Scientist: The target is a DUF1918 domain-containing protein, with this sequence: MRATVGDQLVQHGRVVGQHDKVGEIVEILGQEGHPPYRVRFEDGHEGLCSPGPDTEIRHKDTAR

The starting binder is a nanobody, numbered sequentially along its chain: QVQLQESGGGLVAAGGSLRLSCAASGNTSRINFMGWYRQAPGKERELVASISSGGYTEYADSVKGRFTISRDNAKNTVYLAMASLKPEDTAVYYCAAANPGSFDFDPRNPDDWDYWGQGTQVTVSS

A model of the two together, with the target as the first chain:
């Protein structure tokens, strides 16, 4: 999986009523665009993400 | 489930070295982060080092240049090489692991880790 700064990571909810979680990639910590990524969430905090099967990348230019 | 088993702790003189090992068993194919924490008497548990499945590492400032974390993914085992040990390194050292799909993971927050070992004592004599 490859991403760039500014892309969004979306973790889909697994159960009815569980909302998707969204974060913006602010730093690439792996080599060559690979995880882990530093991600900024809507409340402004940052965390690390290595995307699992429930996580998709929305590239900034294709997120229309 | 994942079970973690540490080994390699003990008593060592200041300036000495130890190598800790932690073997994971169970549903280990999904483990993304592994790491080491320590807790000295009267202190809070703190991150020592973490490593992702792809080899990205973080270290506590107090151990940089002295400790090296490494990982053998084929054996599901993480190692901590500790050199130039000081009496302040005396603590119980805990192995920890986290699944992939941790969307908001902070290796410095103990609550973000999914699995913990029982701990191994490291004692550094002056």
């Amino acid at each position: 999986m490859r991403a760039t700064v500014g892309d969004q990571l979306v973790q889909h909810g697994r159960v009815v009523g569980q909302h998707d979680k969204v974060g913006e990639i602010v730093e690439i910590l792996g080599q060559e665009g690979h995880p882990p990524y530093r991600v900024r969430f809507e409340d402004g905090h940052e965390g690390l993400c290595s995307p699992g099967p429930d996580t998709e990348i929305r590239h900034k230019d294709t997120a229309r | 489930q994942v079970q973690l088993q540490e080994s390699g702790g003990g008593l060592v003189a200041a300036g000495g070295s130890l190598r800790l090992s932690c073997a994971a068993s169970g549903n280990t194919s999904r483990i993304n982060f592994m790491g080491w924490y320590r807790q000295a008497p009267g202190k809070e548990r703190e991150l020592v080092a973490s490593i992702s499945s792809g080899g990205y590492t973080e270290y506590a400032d107090s151990v940089k240049g002295r400790f090296t974390i490494s990982r053998d993914n084929a054996k599901n085992t993480v190692y901590l090489a500790m050199a130039s040990l000081k009496p302040e390194d005396t603590a119980v050292y805990y192995c920890a692991a986290a699944n992939p799909g941790s969307f908001d993971f902070d290796p410095r927050n103990p609550d973000d880790w999914d699995y913990w070992g029982q701990g191994t004592q490291v004692t550094v004599s002056s």

Colleague: All the structures and binding effects we discuss are computed, and none is measured in a laboratory.

Scientist: What does S to G at position 102, in the binder's CDR3 loop, do?

Colleague: Predicted affinity stays about the same. Glycine removes a hydroxyl and frees the backbone, but neither version has a reliable placement on the target, so there are no contacts to compare. The starting sequence remains the working design.

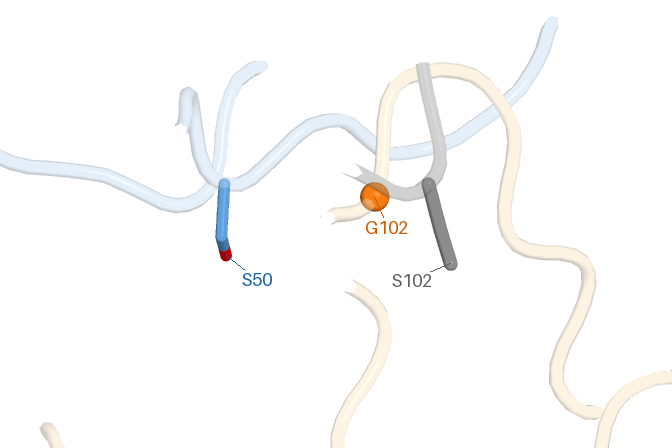
S to G at binder position 102 near target S50, with the old side chain in gray, the new residue in orange and the target in blue. The close-ups each come from a single predicted structure, whose polar contacts are dashed; a bond that most other predictions lack is treated as absent in the text.

Scientist: And Y to W at position 56, in CDR2?

Colleague: It is computed to be neutral and is not kept. Tryptophan offers a larger aromatic face, yet where the binder sits remains uncertain.

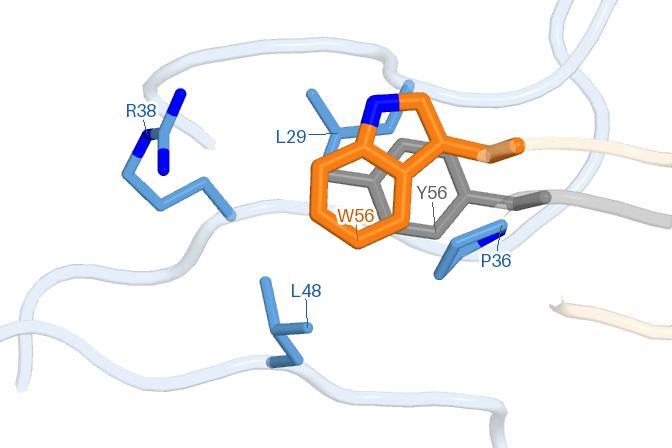
Y to W at position 56, with target L29, P36, R38 and L48.

Scientist: What about two CDR3 mutations together, F to W at position 103 and F to Y at position 105?

Colleague: This candidate is predicted to bind no better or worse. Both side chains grow and gain a hydrogen-bonding group, without producing a credible complex. Both phenylalanines stay.

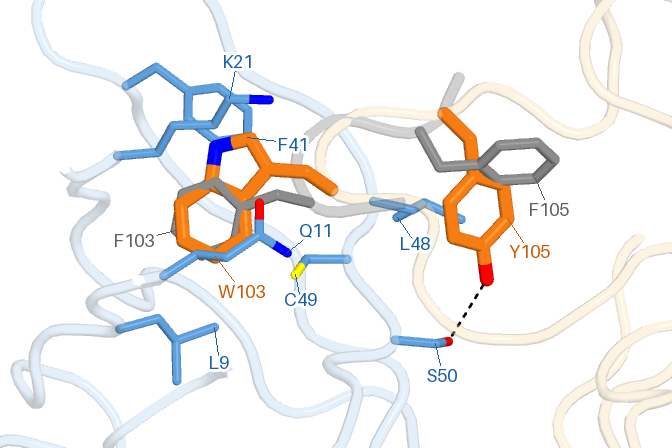
F to W at position 103 and F to Y at position 105, with target L9, Q11, K21, F41 and L48.

Scientist: In CDR1, how do R to I at position 30 and N to H at position 32 fare?

Colleague: Predicted binding is essentially unchanged. Trading a charge for a hydrophobic branch and an amide for a ring leaves the docking unresolved, and neither is carried forward.

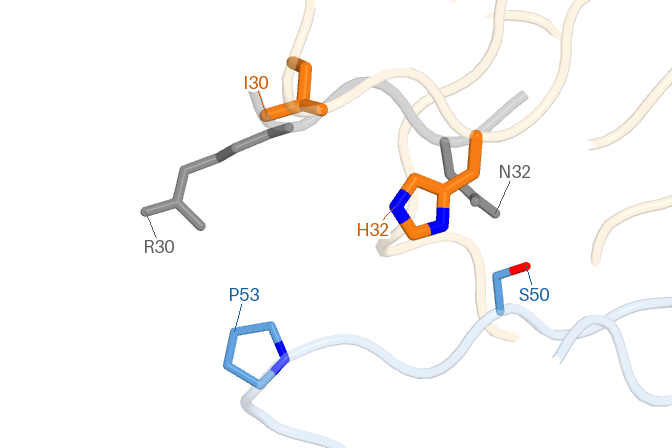
R to I at position 30 and N to H at position 32, with target S50 and P53.

Scientist: What happens with P to E at position 100, in CDR3?

Colleague: Predicted affinity rises, and this becomes the working design. The binder now has a credible placement, although E100 only grazes target S50. With so little direct contact, the gain may come from removing proline, whose ring restricts the shapes the loop can take.

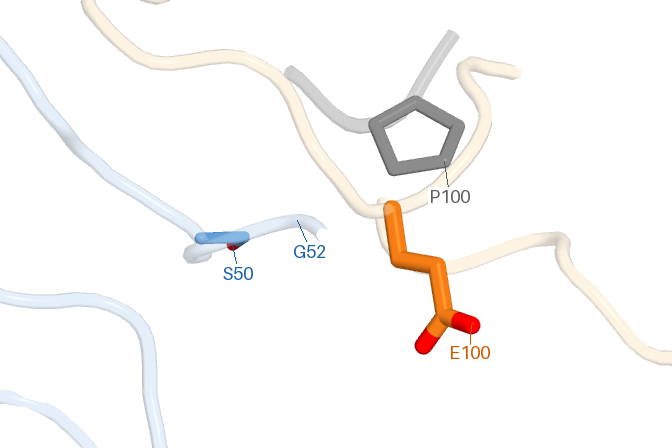
P to E at position 100, with target S50 and G52.

Scientist: Then what about E to L at position 100?

Colleague: That is computed to be neutral, so E100 stays. Leucine brushes target S50 just as glutamate does, while binder Y56 loses a hydrogen bond to target R38 at no evident cost. That a charged and a hydrophobic residue serve equally supports the idea that losing proline is what matters.

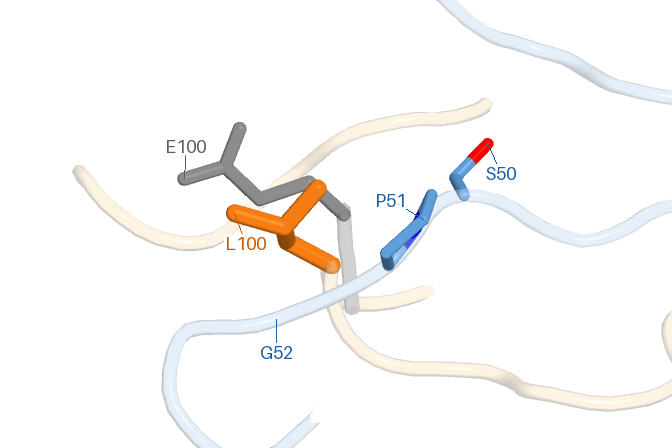
E to L at position 100, with target S50, P51 and G52.

Scientist: How does F to M at position 33, in CDR1, turn out?

Colleague: Predicted affinity holds about level, and F33 is retained. Its ring rests against target P36 and L48, whereas the flexible methionine makes no lasting contact. The contacts don't explain why that loss is tolerated.

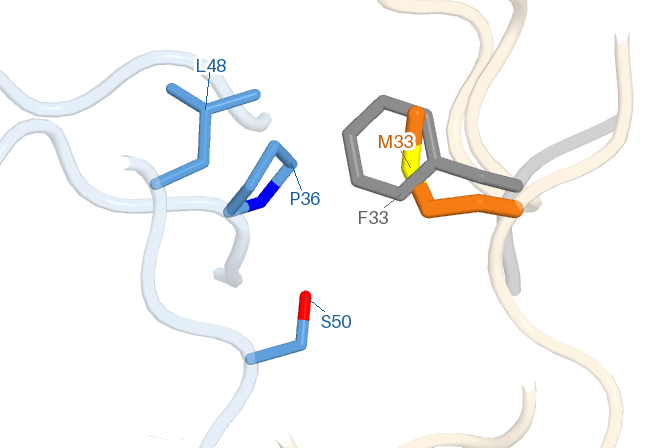
F to M at position 33, with target P36, L48 and S50.

Scientist: And F to I at position 103?

Colleague: It is predicted to boost binding greatly, and it joins the working design. F103 lies against target L9, V10, Q11, K21, V22, F41, C49 and T55, a largely hydrophobic patch formed mostly by strands. Isoleucine keeps all of these except V10 and T55, and adds a backbone hydrogen bond to target Q11.

Elsewhere, binder R30, N32 and E100 settle against target P53, S50 and G52, respectively. Binder Y56 loses its hydrogen bond to target R38, and binder S102 its backbone pairing with target S50. The smaller, branched side chain probably fits the patch better and lets the surrounding loops reseat.

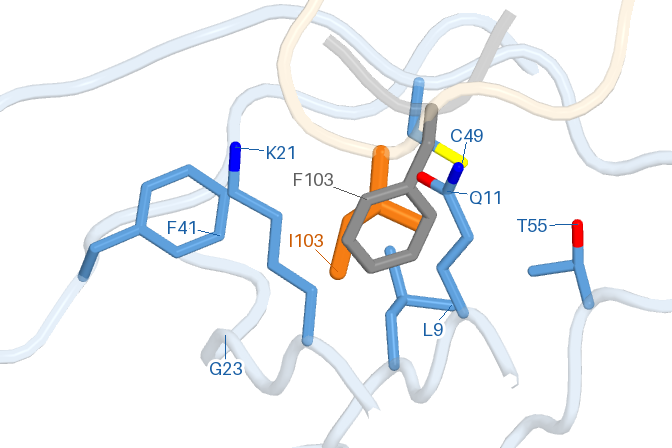
F to I at position 103, with target L9, Q11, K21, F41 and C49.

Scientist: What comes of S to N at position 52, in CDR2, with F to L at position 105?

Colleague: The pair is computed to be unfavorable and is dropped. Binder residue 52 still touches target P36, and residue 105 keeps both its packing and its backbone pairing with target L48. Nearby, binder G101 loses a backbone hydrogen bond to target T55, while binder S102 regains its pairing with target S50. That suggests a shift in CDR3, but neither mutation can be blamed alone.

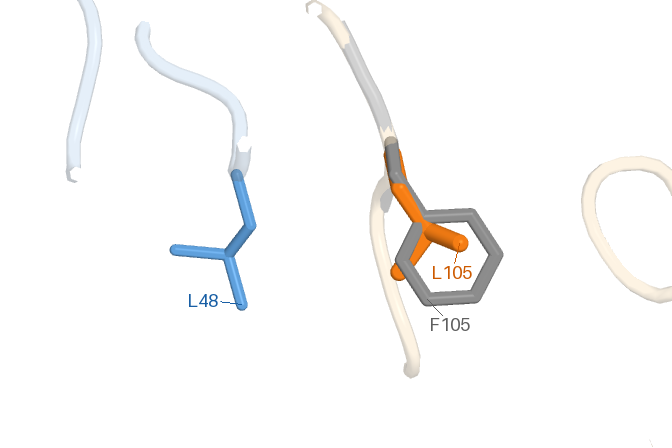
F to L at position 105, with target L48.

Scientist: What does I to E at position 103 do?

Colleague: Predicted affinity falls sharply, so I103 stays. Isoleucine nestles among target L9, V22, F41 and C49, whereas with glutamate the binder has no dependable placement at all. Burying a carboxylate among those residues is probably too costly, even with target K21 close by.

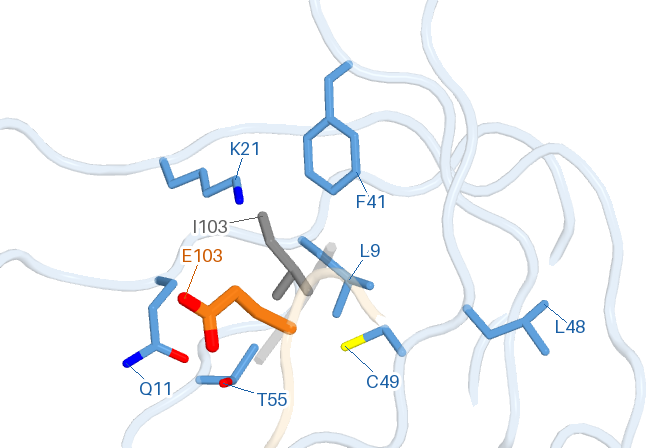
I to E at position 103, with target L9, Q11, K21, F41 and C49.

Scientist: How about R to W at position 30?

Colleague: This candidate is predicted to bind worse and is set aside. Either side chain leans on target P53, but the CDR3 hydrogen bonds change: the backbone of binder G101 switches from target T55 to Q11, and binder I103 loses its own bond to Q11. The bulky, rigid ring may nudge the binder out of its preferred seat.

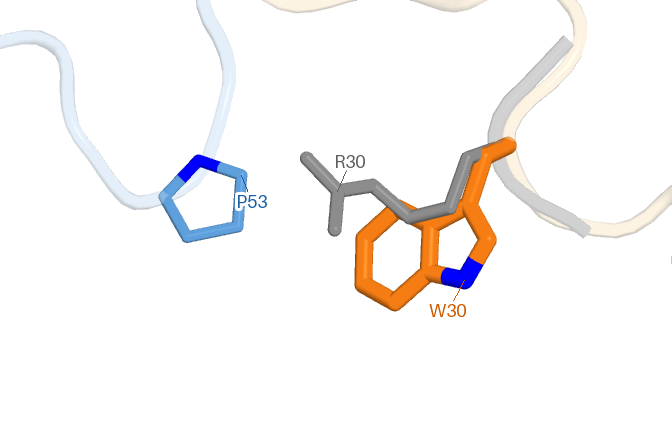
R to W at position 30, with target P53.

Scientist: And I to L at position 103 together with D to I at position 104?

Colleague: They are predicted to diminish binding severely, and neither is kept. In the working design, D104 lies against target K21, F41 and H45, forming a salt bridge with K21 and a hydrogen bond to H45. An isoleucine side chain can make neither bond, and leucine at 103 changes the shape presented to the hydrophobic patch. No reliable complex remains, and either mutation or both could be responsible.

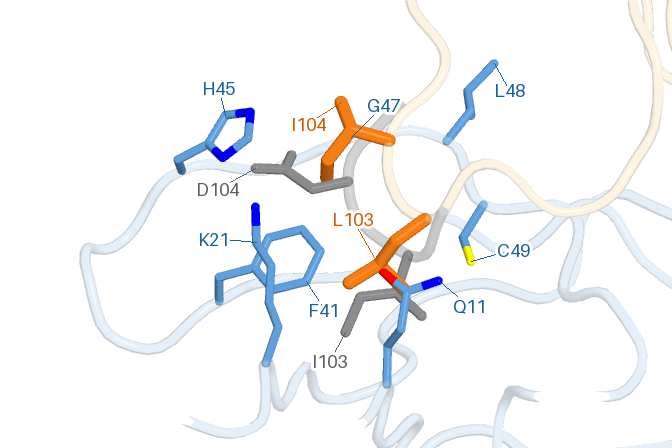
I to L at position 103 and D to I at position 104, with target Q11, K21, F41, H45 and C49.

Scientist: Further along CDR3, what about P to W at position 107?

Colleague: Predicted affinity falls, so the proline remains. P107 sits against target L48, while tryptophan finds no stable contact despite its size. Binder R30 also leaves target P53, and binder S102 pairs with the backbone of target S50 again. Proline may provide both a compact fit and a useful bend here.

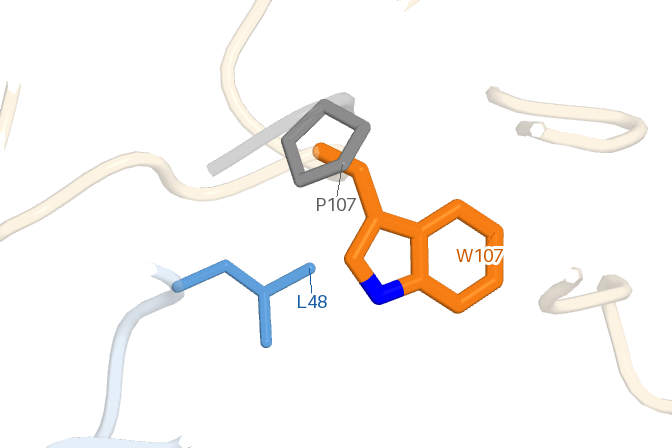
P to W at position 107, with target L48.

Scientist: What is the effect of F to I at position 33?

Colleague: It is computed to be unfavorable, and F33 stays. Isoleucine gives up the ring's contacts with target P36 and L48. Methionine does so without penalty in the earlier design, so the difference may lie in what else moves here: binder R30 leaves target P53, binder G101 switches from target T55 to Q11, and binder I103 loses its backbone bond to Q11.

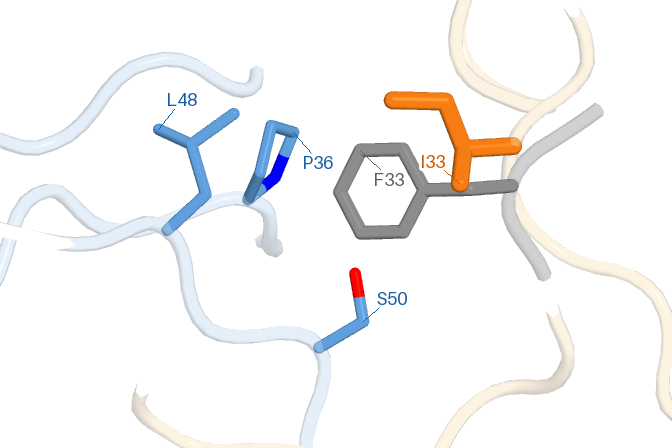
F to I at position 33, with target P36, L48 and S50.

Scientist: How do E to R at position 58, in CDR2, and G to E at position 101, in CDR3, fare?

Colleague: That candidate is predicted to bind far worse and is discarded. Beforehand, binder E58 only skims target L48, while G101 pairs backbone to backbone with target S50 and hydrogen-bonds to target T55. Afterwards, the binder cannot be placed with confidence. Such a close backbone approach may leave no room for a side chain at 101, though the charge reversal at 58 could also contribute.

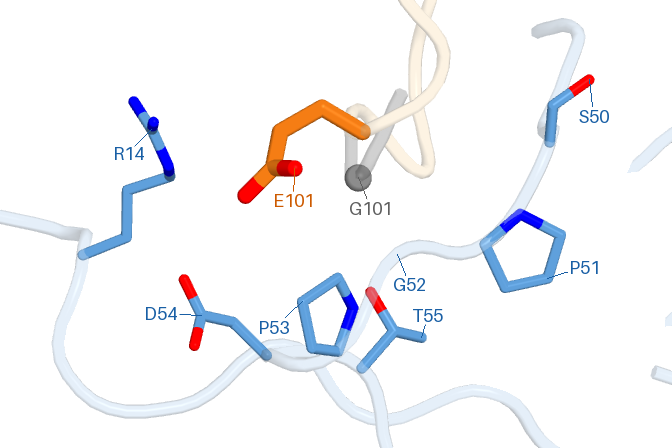
G to E at position 101, with target R14 and the loop from S50 to T55.

Scientist: What about F to S at position 33 with I to L at position 103?

Colleague: Predicted affinity falls steeply, and the working design is unchanged. No trustworthy arrangement survives. Serine removes the ring that covers target P36 and L48, while leucine moves the branch point of the side chain facing target L9 and F41. Both candidates with L103 fare badly, which casts suspicion on it, but it never appears alone.

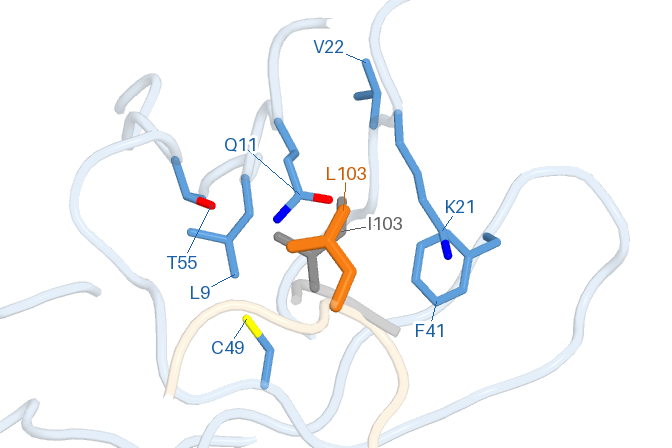
I to L at position 103, with target L9, Q11, K21, V22, F41 and C49.

Scientist: And S to H at position 102?

Colleague: It is predicted to diminish binding and is not adopted. Serine lightly touches target Q11, L48, C49 and S50. Histidine gains a backbone pairing with S50, but binder R30 loses target P53, binder G101 its bond to target T55, and binder I103 its contact with target L9. The new hydrogen bond seems to come at the expense of the surrounding fit.

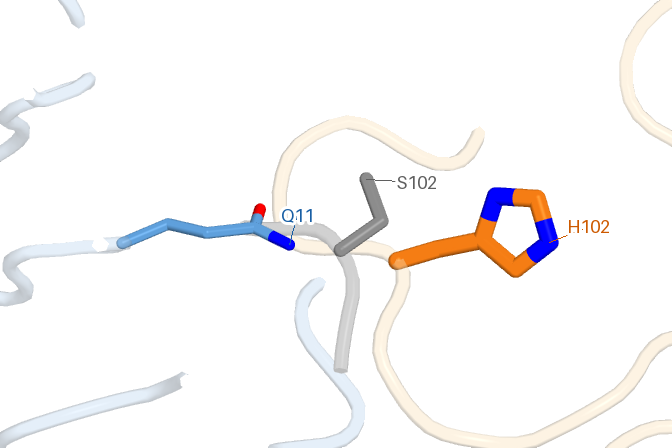
S to H at position 102, with target Q11.

Scientist: What happens with N to A at position 32 and Y to W at position 56?

Colleague: Together they are computed to be favorable, and both enter the working design. N32 packs against target S50 and hydrogen-bonds to it, whereas alanine hardly reaches it, and binder F33 now contacts S50. W56 keeps tyrosine's contacts with target L29 and P36 and extends to L48.

Alanine may make room for F33 while the larger ring covers more hydrophobic surface, but their shares can't be separated. The earlier neutral result for W56 comes from a binder with no settled placement, so it says little here.

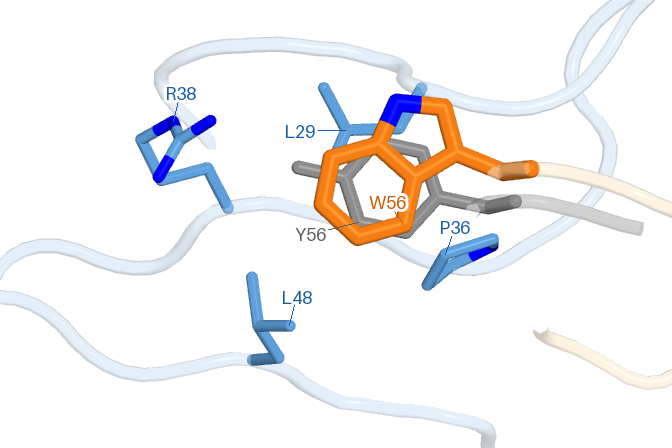
Y to W at position 56, with target L29, P36, R38 and L48.

Scientist: How about N to R at position 99 and S to P at position 102, both in CDR3?

Colleague: This candidate is predicted to bind better, and both mutations are kept. Residue 99 has no persistent target contact in either form, and P102 brushes target Q11, L48, C49 and S50 just as serine does. Binder D104 even loses a backbone pairing with target L48, so the contacts don't account for the gain. Proline might stiffen the loop in a suitable shape, but an indirect effect of arginine is also possible.

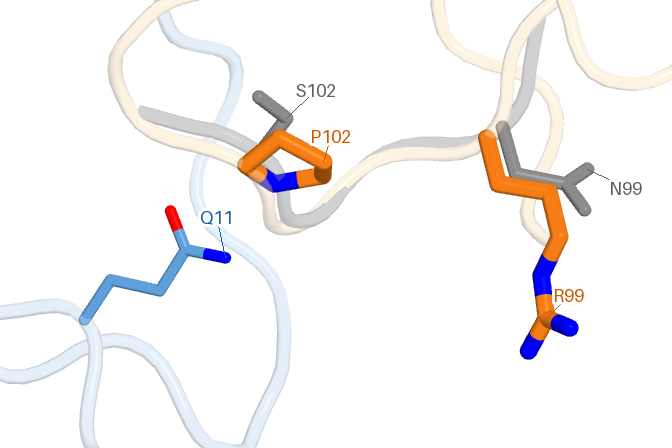
N to R at position 99 and S to P at position 102, with target Q11.

Scientist: Which design is best overall?

Colleague: The one carrying A32, W56, R99, E100, P102 and I103. It is predicted to bind far better than the starting nanobody, with a confidently modelled interface. Its sequence is: QVQLQESGGGLVAAGGSLRLSCAASGNTSRIAFMGWYRQAPGKERELVASISSGGWTEYADSVKGRFTISRDNAKNTVYLAMASLKPEDTAVYYCAAAREGPIDFDPRNPDDWDYWGQGTQVTVSS

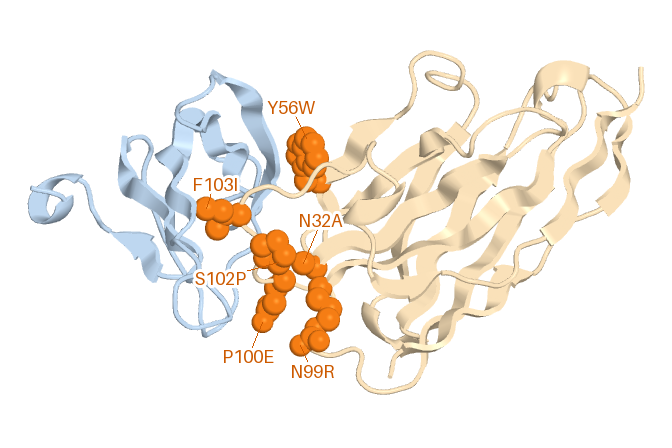
The whole final complex, with the target in pale blue, the binder in pale orange and the side chains that differ from the start as orange spheres.

Scientist: So what does this target want from a binder?

Colleague: The predictions favor an interface centered on CDR3, with isoleucine at 103 fitted against target L9, V10, Q11, K21, V22, F41 and C49. Backbone hydrogen bonds flank it, from binder G101 to target S50 and T55, and from binder F105 to target L48. Aspartate at 104 supplies a salt bridge to target K21. Proline's value depends on its place: it suits 107, is compatible with 102 alongside R99, and is disfavored at 100, where glutamate and leucine do about equally well.

Around that center, they favor aromatic rings at 33 and 56, which together cover target L29, P36, L48 and S50, accompanied by a small alanine at 32. Binder R30 and S52 complete the interface against target P53 and P36.

They argue against a negative charge or an aromatic ring at 103, tryptophan at 30 or 107, histidine at 102 and isoleucine at 33. Leucine at 103 and replacements of G101, D104 or F105 also look risky, although that evidence comes only from paired mutations.